A nanobody against a bacterial DUF4258 domain protein

A phenylalanine projects from a helix of the target, a bacterial DUF4258 domain-containing protein, with a glutamate one turn away and a methionine on a nearby loop. The binder facing this patch is a 119-residue nanobody. All structures and outcomes here are computed rather than measured, with each change judged by how a model rates the interface.

Target sequence: MKVLQQMRQAIRQQKYRISSHANDEMADDFLEAADIENIIFTGKIMRKFTHDPRGARYEVLGDTMDSRRAYAVCRLLASGTFLIITAYVEEKR

Starting nanobody: QVQLQESGGGLVQAGGSLRLSCAASGISISDNILAWYRQTPGKQRERIAIINPVGSKYYVDSVKGRFTISRDDAKNTMYLQMNSLIPEDTAVYYCNLIYVSDGGSEEFWGRGTQVTVSS

The two are predicted to dock like this:
Amino acid sequence: MKVLQQMRQAIRQQKYRISSHANDEMADDFLEAADIENIIFTGKIMRKFTHDPRGARYEVLGDTMDSRRAYAVCRLLASGTFLIITAYVEEKR
Amino acid sequence: QVQLQESGGGLVQAGGSLRLSCAASGISISDNILAWYRQTPGKQRERIAIINPVGSKYYVDSVKGRFTISRDDAKNTMYLQMNSLIPEDTAVYYCNLIYVSDGGSEEFWGRGTQVTVSS
Repeated sequence: MKVLQQMRQAIRQQKYRISSHANDEMADDFLEAADIENIIFTGKIMRKFTHDPRGARYEVLGDTMDSRRAYAVCRLLASGTFLIITAYVEEKR
Repeated sequence: QVQLQESGGGLVQAGGSLRLSCAASGISISDNILAWYRQTPGKQRERIAIINPVGSKYYVDSVKGRFTISRDDAKNTMYLQMNSLIPEDTAVYYCNLIYVSDGGSEEFWGRGTQVTVSS
């Protein structure tokens, strides 16, 4: 199963967490949990970061529920939990 | 072949209510994103409500609190309950399904249903 499909499955099963750091960043951009869900459902993996000692991280660009473009930086944990590390609205093209 | 068919439109007095339905065939609405759009002459089509596969919903400010989007995956049908209608709600209403694939996303549209709100 492709990584993006695994992320989407985690969202469908409600097996995802938003870190406290991600919640702080989301508040600044008026992003809610539903926006994270939509970013993952509509998005594409734009970057993979392999040098994190906690394993690979993924940057996903997709659409919010209110039609803004936004990034979610996330990881699939070994437990099967999908962790949102940060999220923010795309500000440049 | 995918088809979306809206129904439930018509003429209604201000303050009244209508319930729109969007029946899908040739595709399951399960696991897909659904939305209602509306369009008035001379303006671009605007998305007014969206519901995702887990039931999360969003509404534009102009309809929030008056309109309710819902889905019945067993009947393969989406709904829009429109309450407290005002003349500014007069438009053609379209249902929209976003099918998300590994290579991107694909949108499907209904043919639209007219809603006319008289003062």

Numbering runs sequentially along each chain, not by an antibody scheme. At the outset, the binder's CDR2 lies across target A34, E37, F41, M65 and D66. CDR1 meets target R12, and CDR3 reaches K2, Q5, R8 and F41. Each trial starts from the working design, the best so far, and is compared with it.

Trial 1. S56→L, in CDR2, is predicted to be severely damaging. The serine sits against target A34 and hydrogen-bonds to E37. Leucine has no polar group to offer that carboxylate, which may contribute, but the variant cannot be placed reliably on the target.

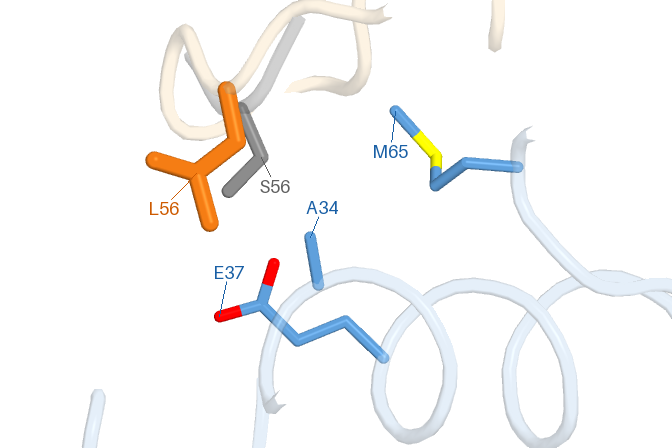
S56→L laid onto the earlier design's pose near target A34, E37 and M65, with the old side chain gray, the new one orange and target residues blue. Here and below, any dashes link polar atoms that lie close in one sampled model; the description keeps to bonds found in a majority of the models.

Trial 2. With I33→N in CDR1, I50→R in CDR2 and D102→S in CDR3, predicted affinity falls steeply. I33 grazes target N38, F41 and T42, and I50 brushes N38 and M65. D102 forms a salt bridge with K2 and a hydrogen bond with Q5. The swaps put polar groups beside hydrophobic surface and remove a charge pair, but no trustworthy pose emerges to show which matters.

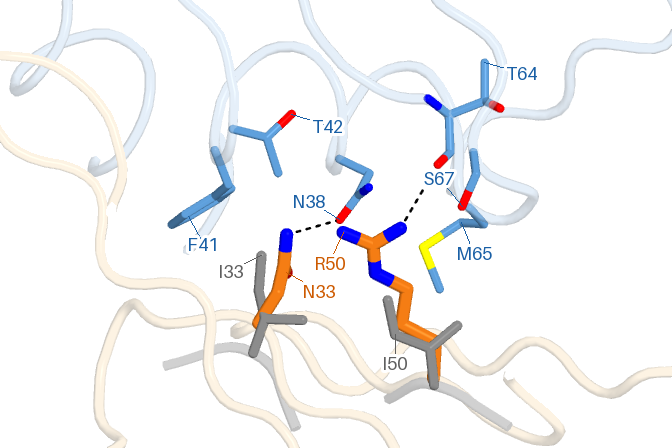
I50→R and I33→N with target N38, F41, T42 and M65.

Trial 3. S105→N, in CDR3, is computed to be favorable. The serine has no persistent contact with the target, whereas the asparagine hydrogen-bonds to the backbone of T42. Its longer amide side chain probably spans a gap the hydroxyl cannot. N105 joins the working design.

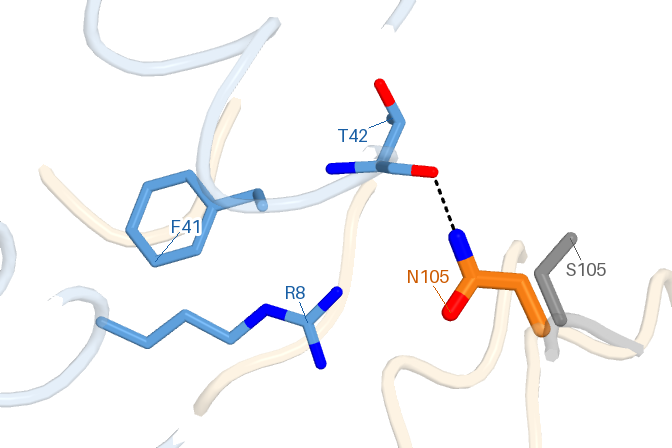
S105→N beside target R8, F41 and T42.

Trial 4. The calculation strongly disfavors S56→K. The serine's hydrogen bond to target E37 gives way to a salt bridge, the lysine lies along A34 and E37, and binder N105 gains a hydrogen bond to the backbone of F41. These contacts look attractive and do not explain the result.

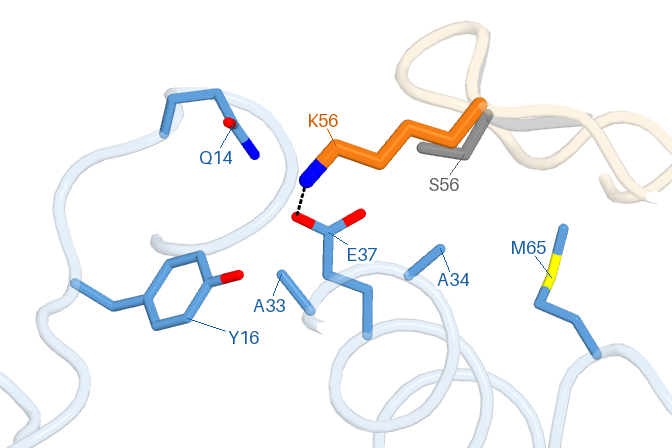
S56→K among target Q14, A33, A34 and E37.

Trial 5. N52→L and Y58→S, both in CDR2, are computed to be highly unfavorable. N52 hydrogen-bonds to target E37, and the Y58 ring covers M65 and D66. Leucine cannot make that bond, and serine offers little of the ring's surface. The new pose is too uncertain to apportion the loss.

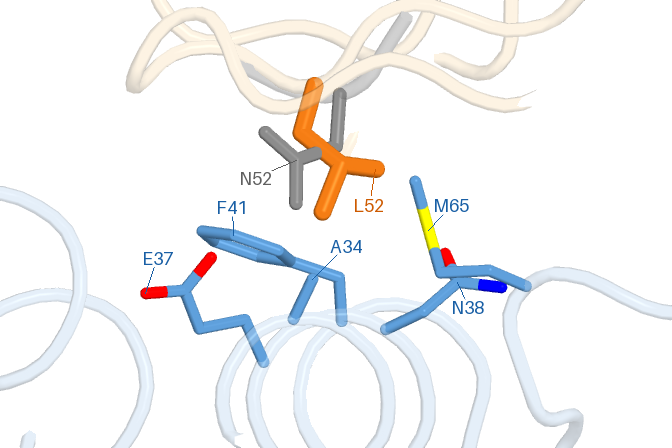
N52→L near target E37, N38, F41 and M65.

Trial 6. V54→T and K57→T in CDR2, with V100→I in CDR3, are predicted to be advantageous. V54 rests against target I11 and R12. Threonine, similar in shape but carrying a hydroxyl, touches I11, E37 and F41 and hydrogen-bonds to E37. Position 57 only skims M65 either way, and I100 keeps the valine's contacts with R8 and F41. Elsewhere, binder D102 loses touch with K2, and N105 loses its bond to T42. The new bond to E37 is a plausible contributor, though no swap is tested alone. All three are carried forward.

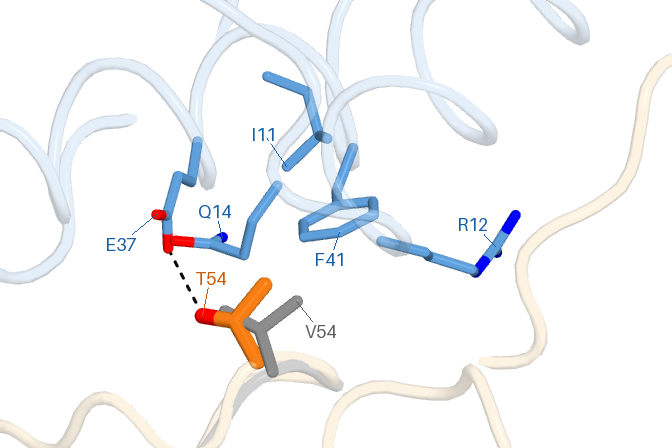
V54→T with target I11, R12, E37 and F41.

Trial 7. Predicted affinity drops sharply with N52→L, Y58→D and, in CDR3, S101→Y. N52 now lies against target F41 and M65, while leucine meets E37, N38 and M65. The backbone at 101 bonds to R8 with either side chain. Aspartate at 58 keeps M65 but loses D66, whose like charge may repel it. That is a reasonable suspect, though not an isolated one.

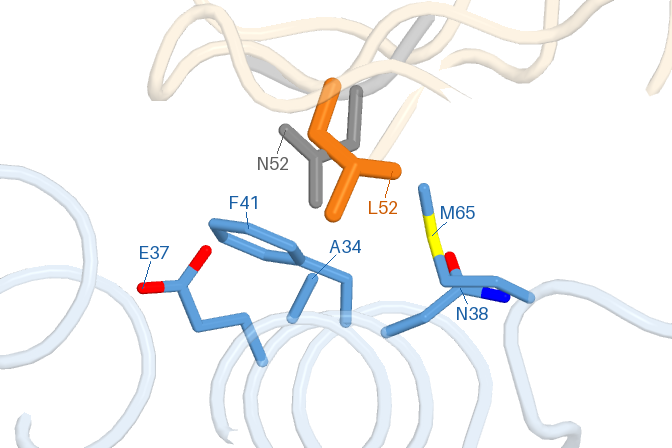
N52→L amid target E37, N38, F41 and M65.

Trial 8. S56→M with Y58→K is strongly disfavored by the calculation. Methionine extends the serine's contact with target A34 to A33 and E37. Lysine keeps the tyrosine's neighbors, M65 and D66, and adds a salt bridge to D66, while binder D102 gains a hydrogen bond to Q5. The added contacts do not account for the outcome, although a flexible chain may be a poor substitute for a flat ring.

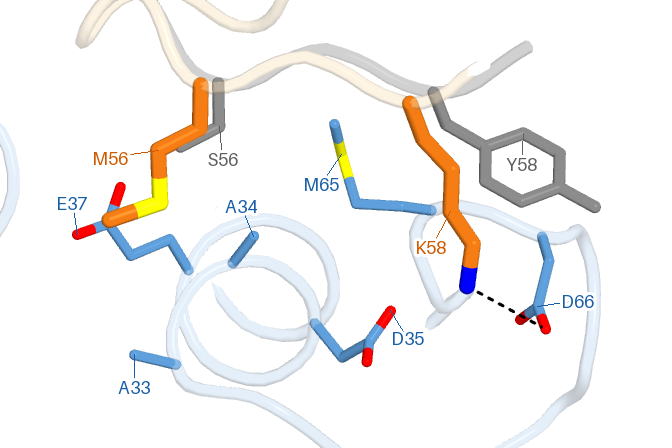
S56→M and Y58→K facing target A33, A34, E37, M65 and D66.

Trial 9. N52→Q and P53→M, neighbors in CDR2, are computed to be unfavorable. Glutamine keeps target M65, gives up F41, and hydrogen-bonds to N38 and the backbone of A34. Methionine touches F41 as the proline does, and binder D102 gains a bond to Q5. However, binder T54 loses I11 and all contact with E37. Lengthening one residue and removing the proline's backbone constraint may have displaced the loop's tip.

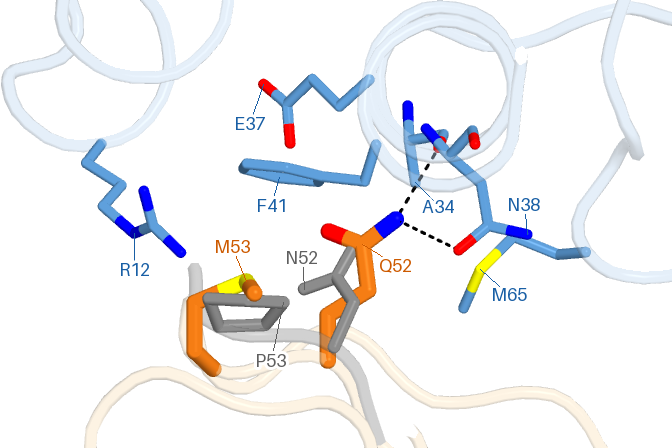
N52→Q and P53→M with target A34, E37, N38, F41 and M65.

Trial 10. With S56→K on the present background, predicted affinity rises. The serine here only touches target A34, while lysine reaches along A34 and E37 and forms a salt bridge with E37. The same swap makes the same bridge in trial 4, so the reversal must depend on the swaps from trial 6. Perhaps, with T54 bonded to E37, the lysine now adds an interaction without costing the serine's hydrogen bond. The working design takes K56.

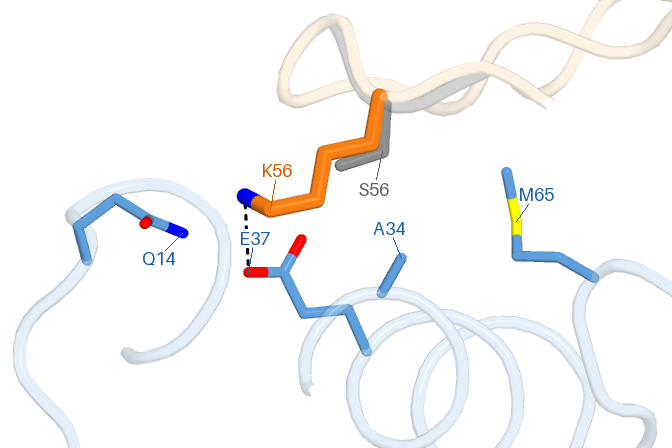
S56→K beside target Q14, A34, E37 and M65.

Trial 11. Y58→S on its own is predicted to be damaging. The serine still touches target M65 but no longer reaches D66. This isolates the tyrosine's contribution, which likely comes from laying a broad ring across both residues of the target loop.

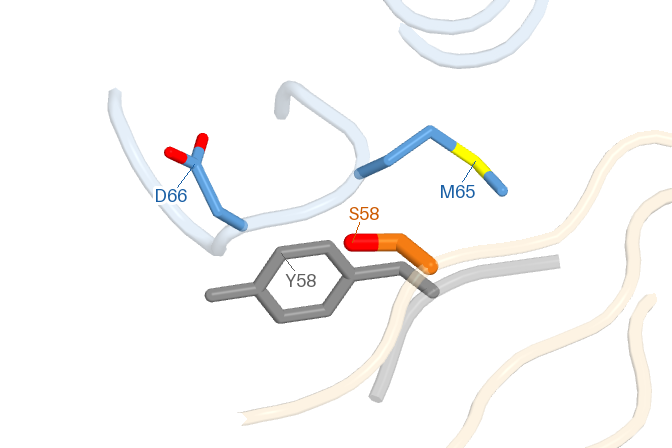
Y58→S opposite target M65 and D66.

Trial 12. The calculation disfavors N52→L, K56→S and Y58→S together. At 52, a hydrogen bond to target E37 is exchanged for nonpolar contact with E37 and N38, and M65 is retained. At 56, the salt bridge to E37 becomes a hydrogen bond. Position 58 loses D66, and the binder's framework R47 loses its bond to S67. The swaps at 56 and 58 each run against an earlier result, so this says little about the leucine.

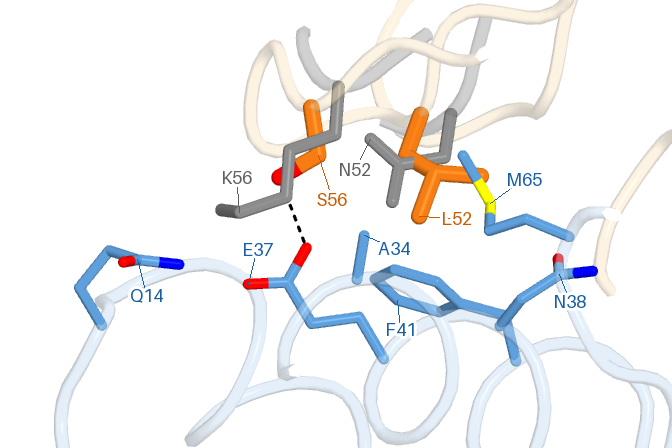
N52→L and K56→S near target A34, E37, N38 and M65.

Trial 13. D31→G in CDR1, paired with N52→L, is favored by the calculation. Glycine gives up the aspartate's side-chain contact and salt bridge with target R12 but preserves the backbone hydrogen bond. Leucine drops the bond to E37 and nestles against A34, N38 and M65. Binder I33 now presses on F41 and K56 reaches A33, although R47 loses its bond to S67 and S101 its bond to R8. Closer nonpolar packing may outweigh the lost polar contacts, but neither swap can be credited alone. Earlier L52 variants all lack Y58, which may explain their poorer showing. Both swaps are kept.

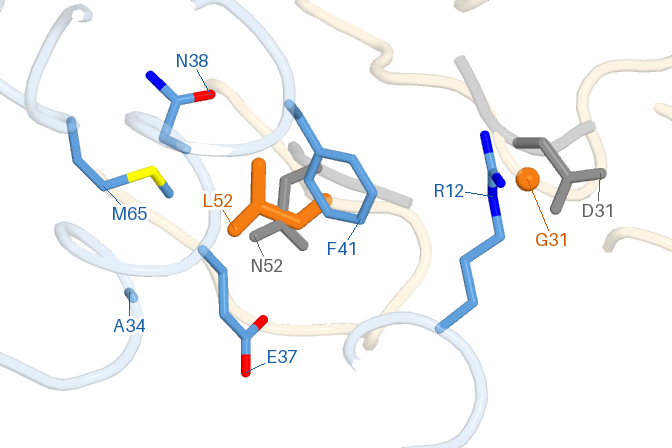
N52→L and D31→G with target R12, A34, N38, F41 and M65.

Trial 14. Y58→R is computed to be very unfavorable. Arginine stays in touch with target M65 but leaves D66 and forms salt bridges with E32 and D35. As with lysine, charge pairing apparently cannot replace the ring's fit against the loop.

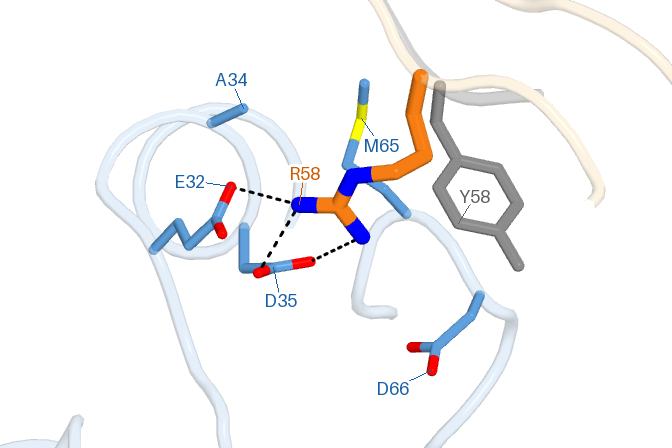
Y58→R with target E32, D35, M65 and D66.

Trial 15. I50→L and L52→F, both in CDR2, bring a large fall in predicted affinity. I50 leans on target M65, and L52 fits among A34, N38 and M65. Both replacements are hydrophobic, so altered branching or the phenyl ring's bulk may be at fault. Without a dependable pose, that remains conjecture.

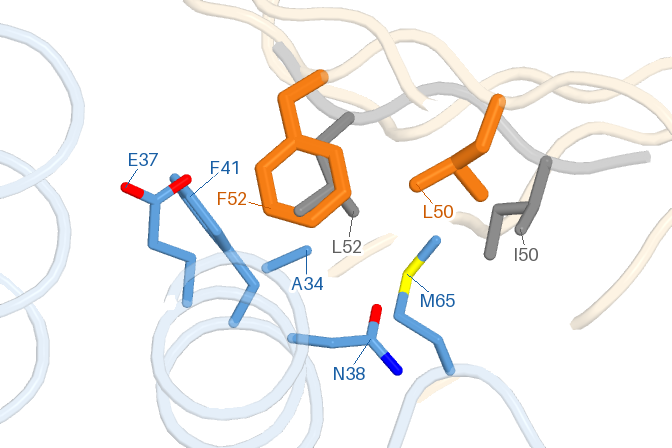
L52→F and I50→L near target A34, N38, F41 and M65.

Trial 16. D102→W, in CDR3, is predicted to be damaging. Both side chains rest against target Q5, and the large indole finds no new partner. The contacts give no clear reason for the decline, though this polar edge may offer little to a hydrophobic ring.

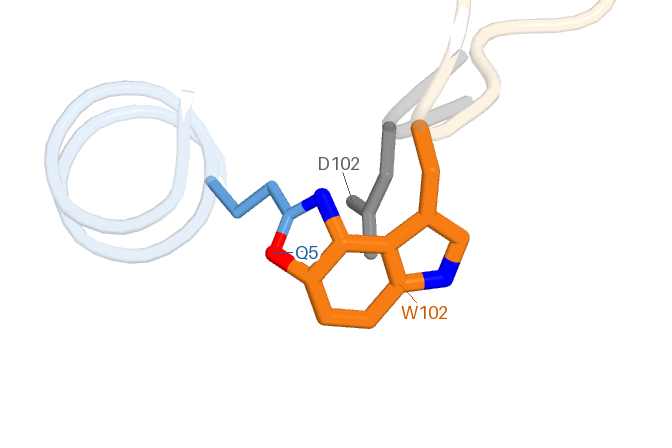
D102→W beside target Q5.

The best design overall comes from trial 13 and carries D31→G, N52→L, V54→T, S56→K, K57→T, V100→I and S105→N. Its predicted interface is confident and far better than the starting one.

Final nanobody: QVQLQESGGGLVQAGGSLRLSCAASGISISGNILAWYRQTPGKQRERIAIILPTGKTYYVDSVKGRFTISRDDAKNTMYLQMNSLIPEDTAVYYCNLIYISDGGNEEFWGRGTQVTVSS

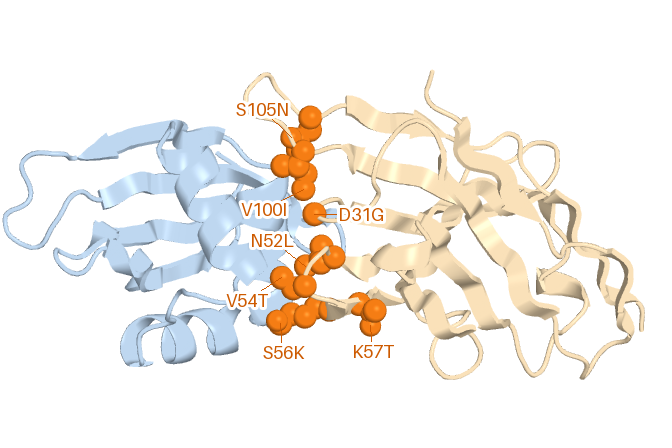
The whole final complex, with the target pale blue, the binder pale orange and side chains that differ from the start as orange spheres.

Against this target, the predictions favor a snug nonpolar center with polar partners around it. Target F41 is met by binder I33, P53 and I100, and M65 by the aliphatic I50 and L52 and the ring of Y58, which also covers D66. Tyrosine at 58 is the clearest preference, since every variant replacing it fares worse.

Target E37 is best served by a small hydroxyl at 54 and a lysine at 56, both of which also reach Q14 in the final model. The lysine is favored only once T54, T57 and I100 are present. At the rim, main-chain hydrogen bonds feature: binder G31 uses its own backbone to hold R12, R47 bonds to the backbone of M65, and an amide at 105 reaches the backbone of F41.

The predictions argue against small or charged residues at 58, leucine at 56 and tryptophan at 102. More tentatively, because the swaps come in groups, they discourage polar residues at 33 and 50, extra bulk at 52 and loss of the proline at 53. An added salt bridge is not in itself a sign of better predicted binding here.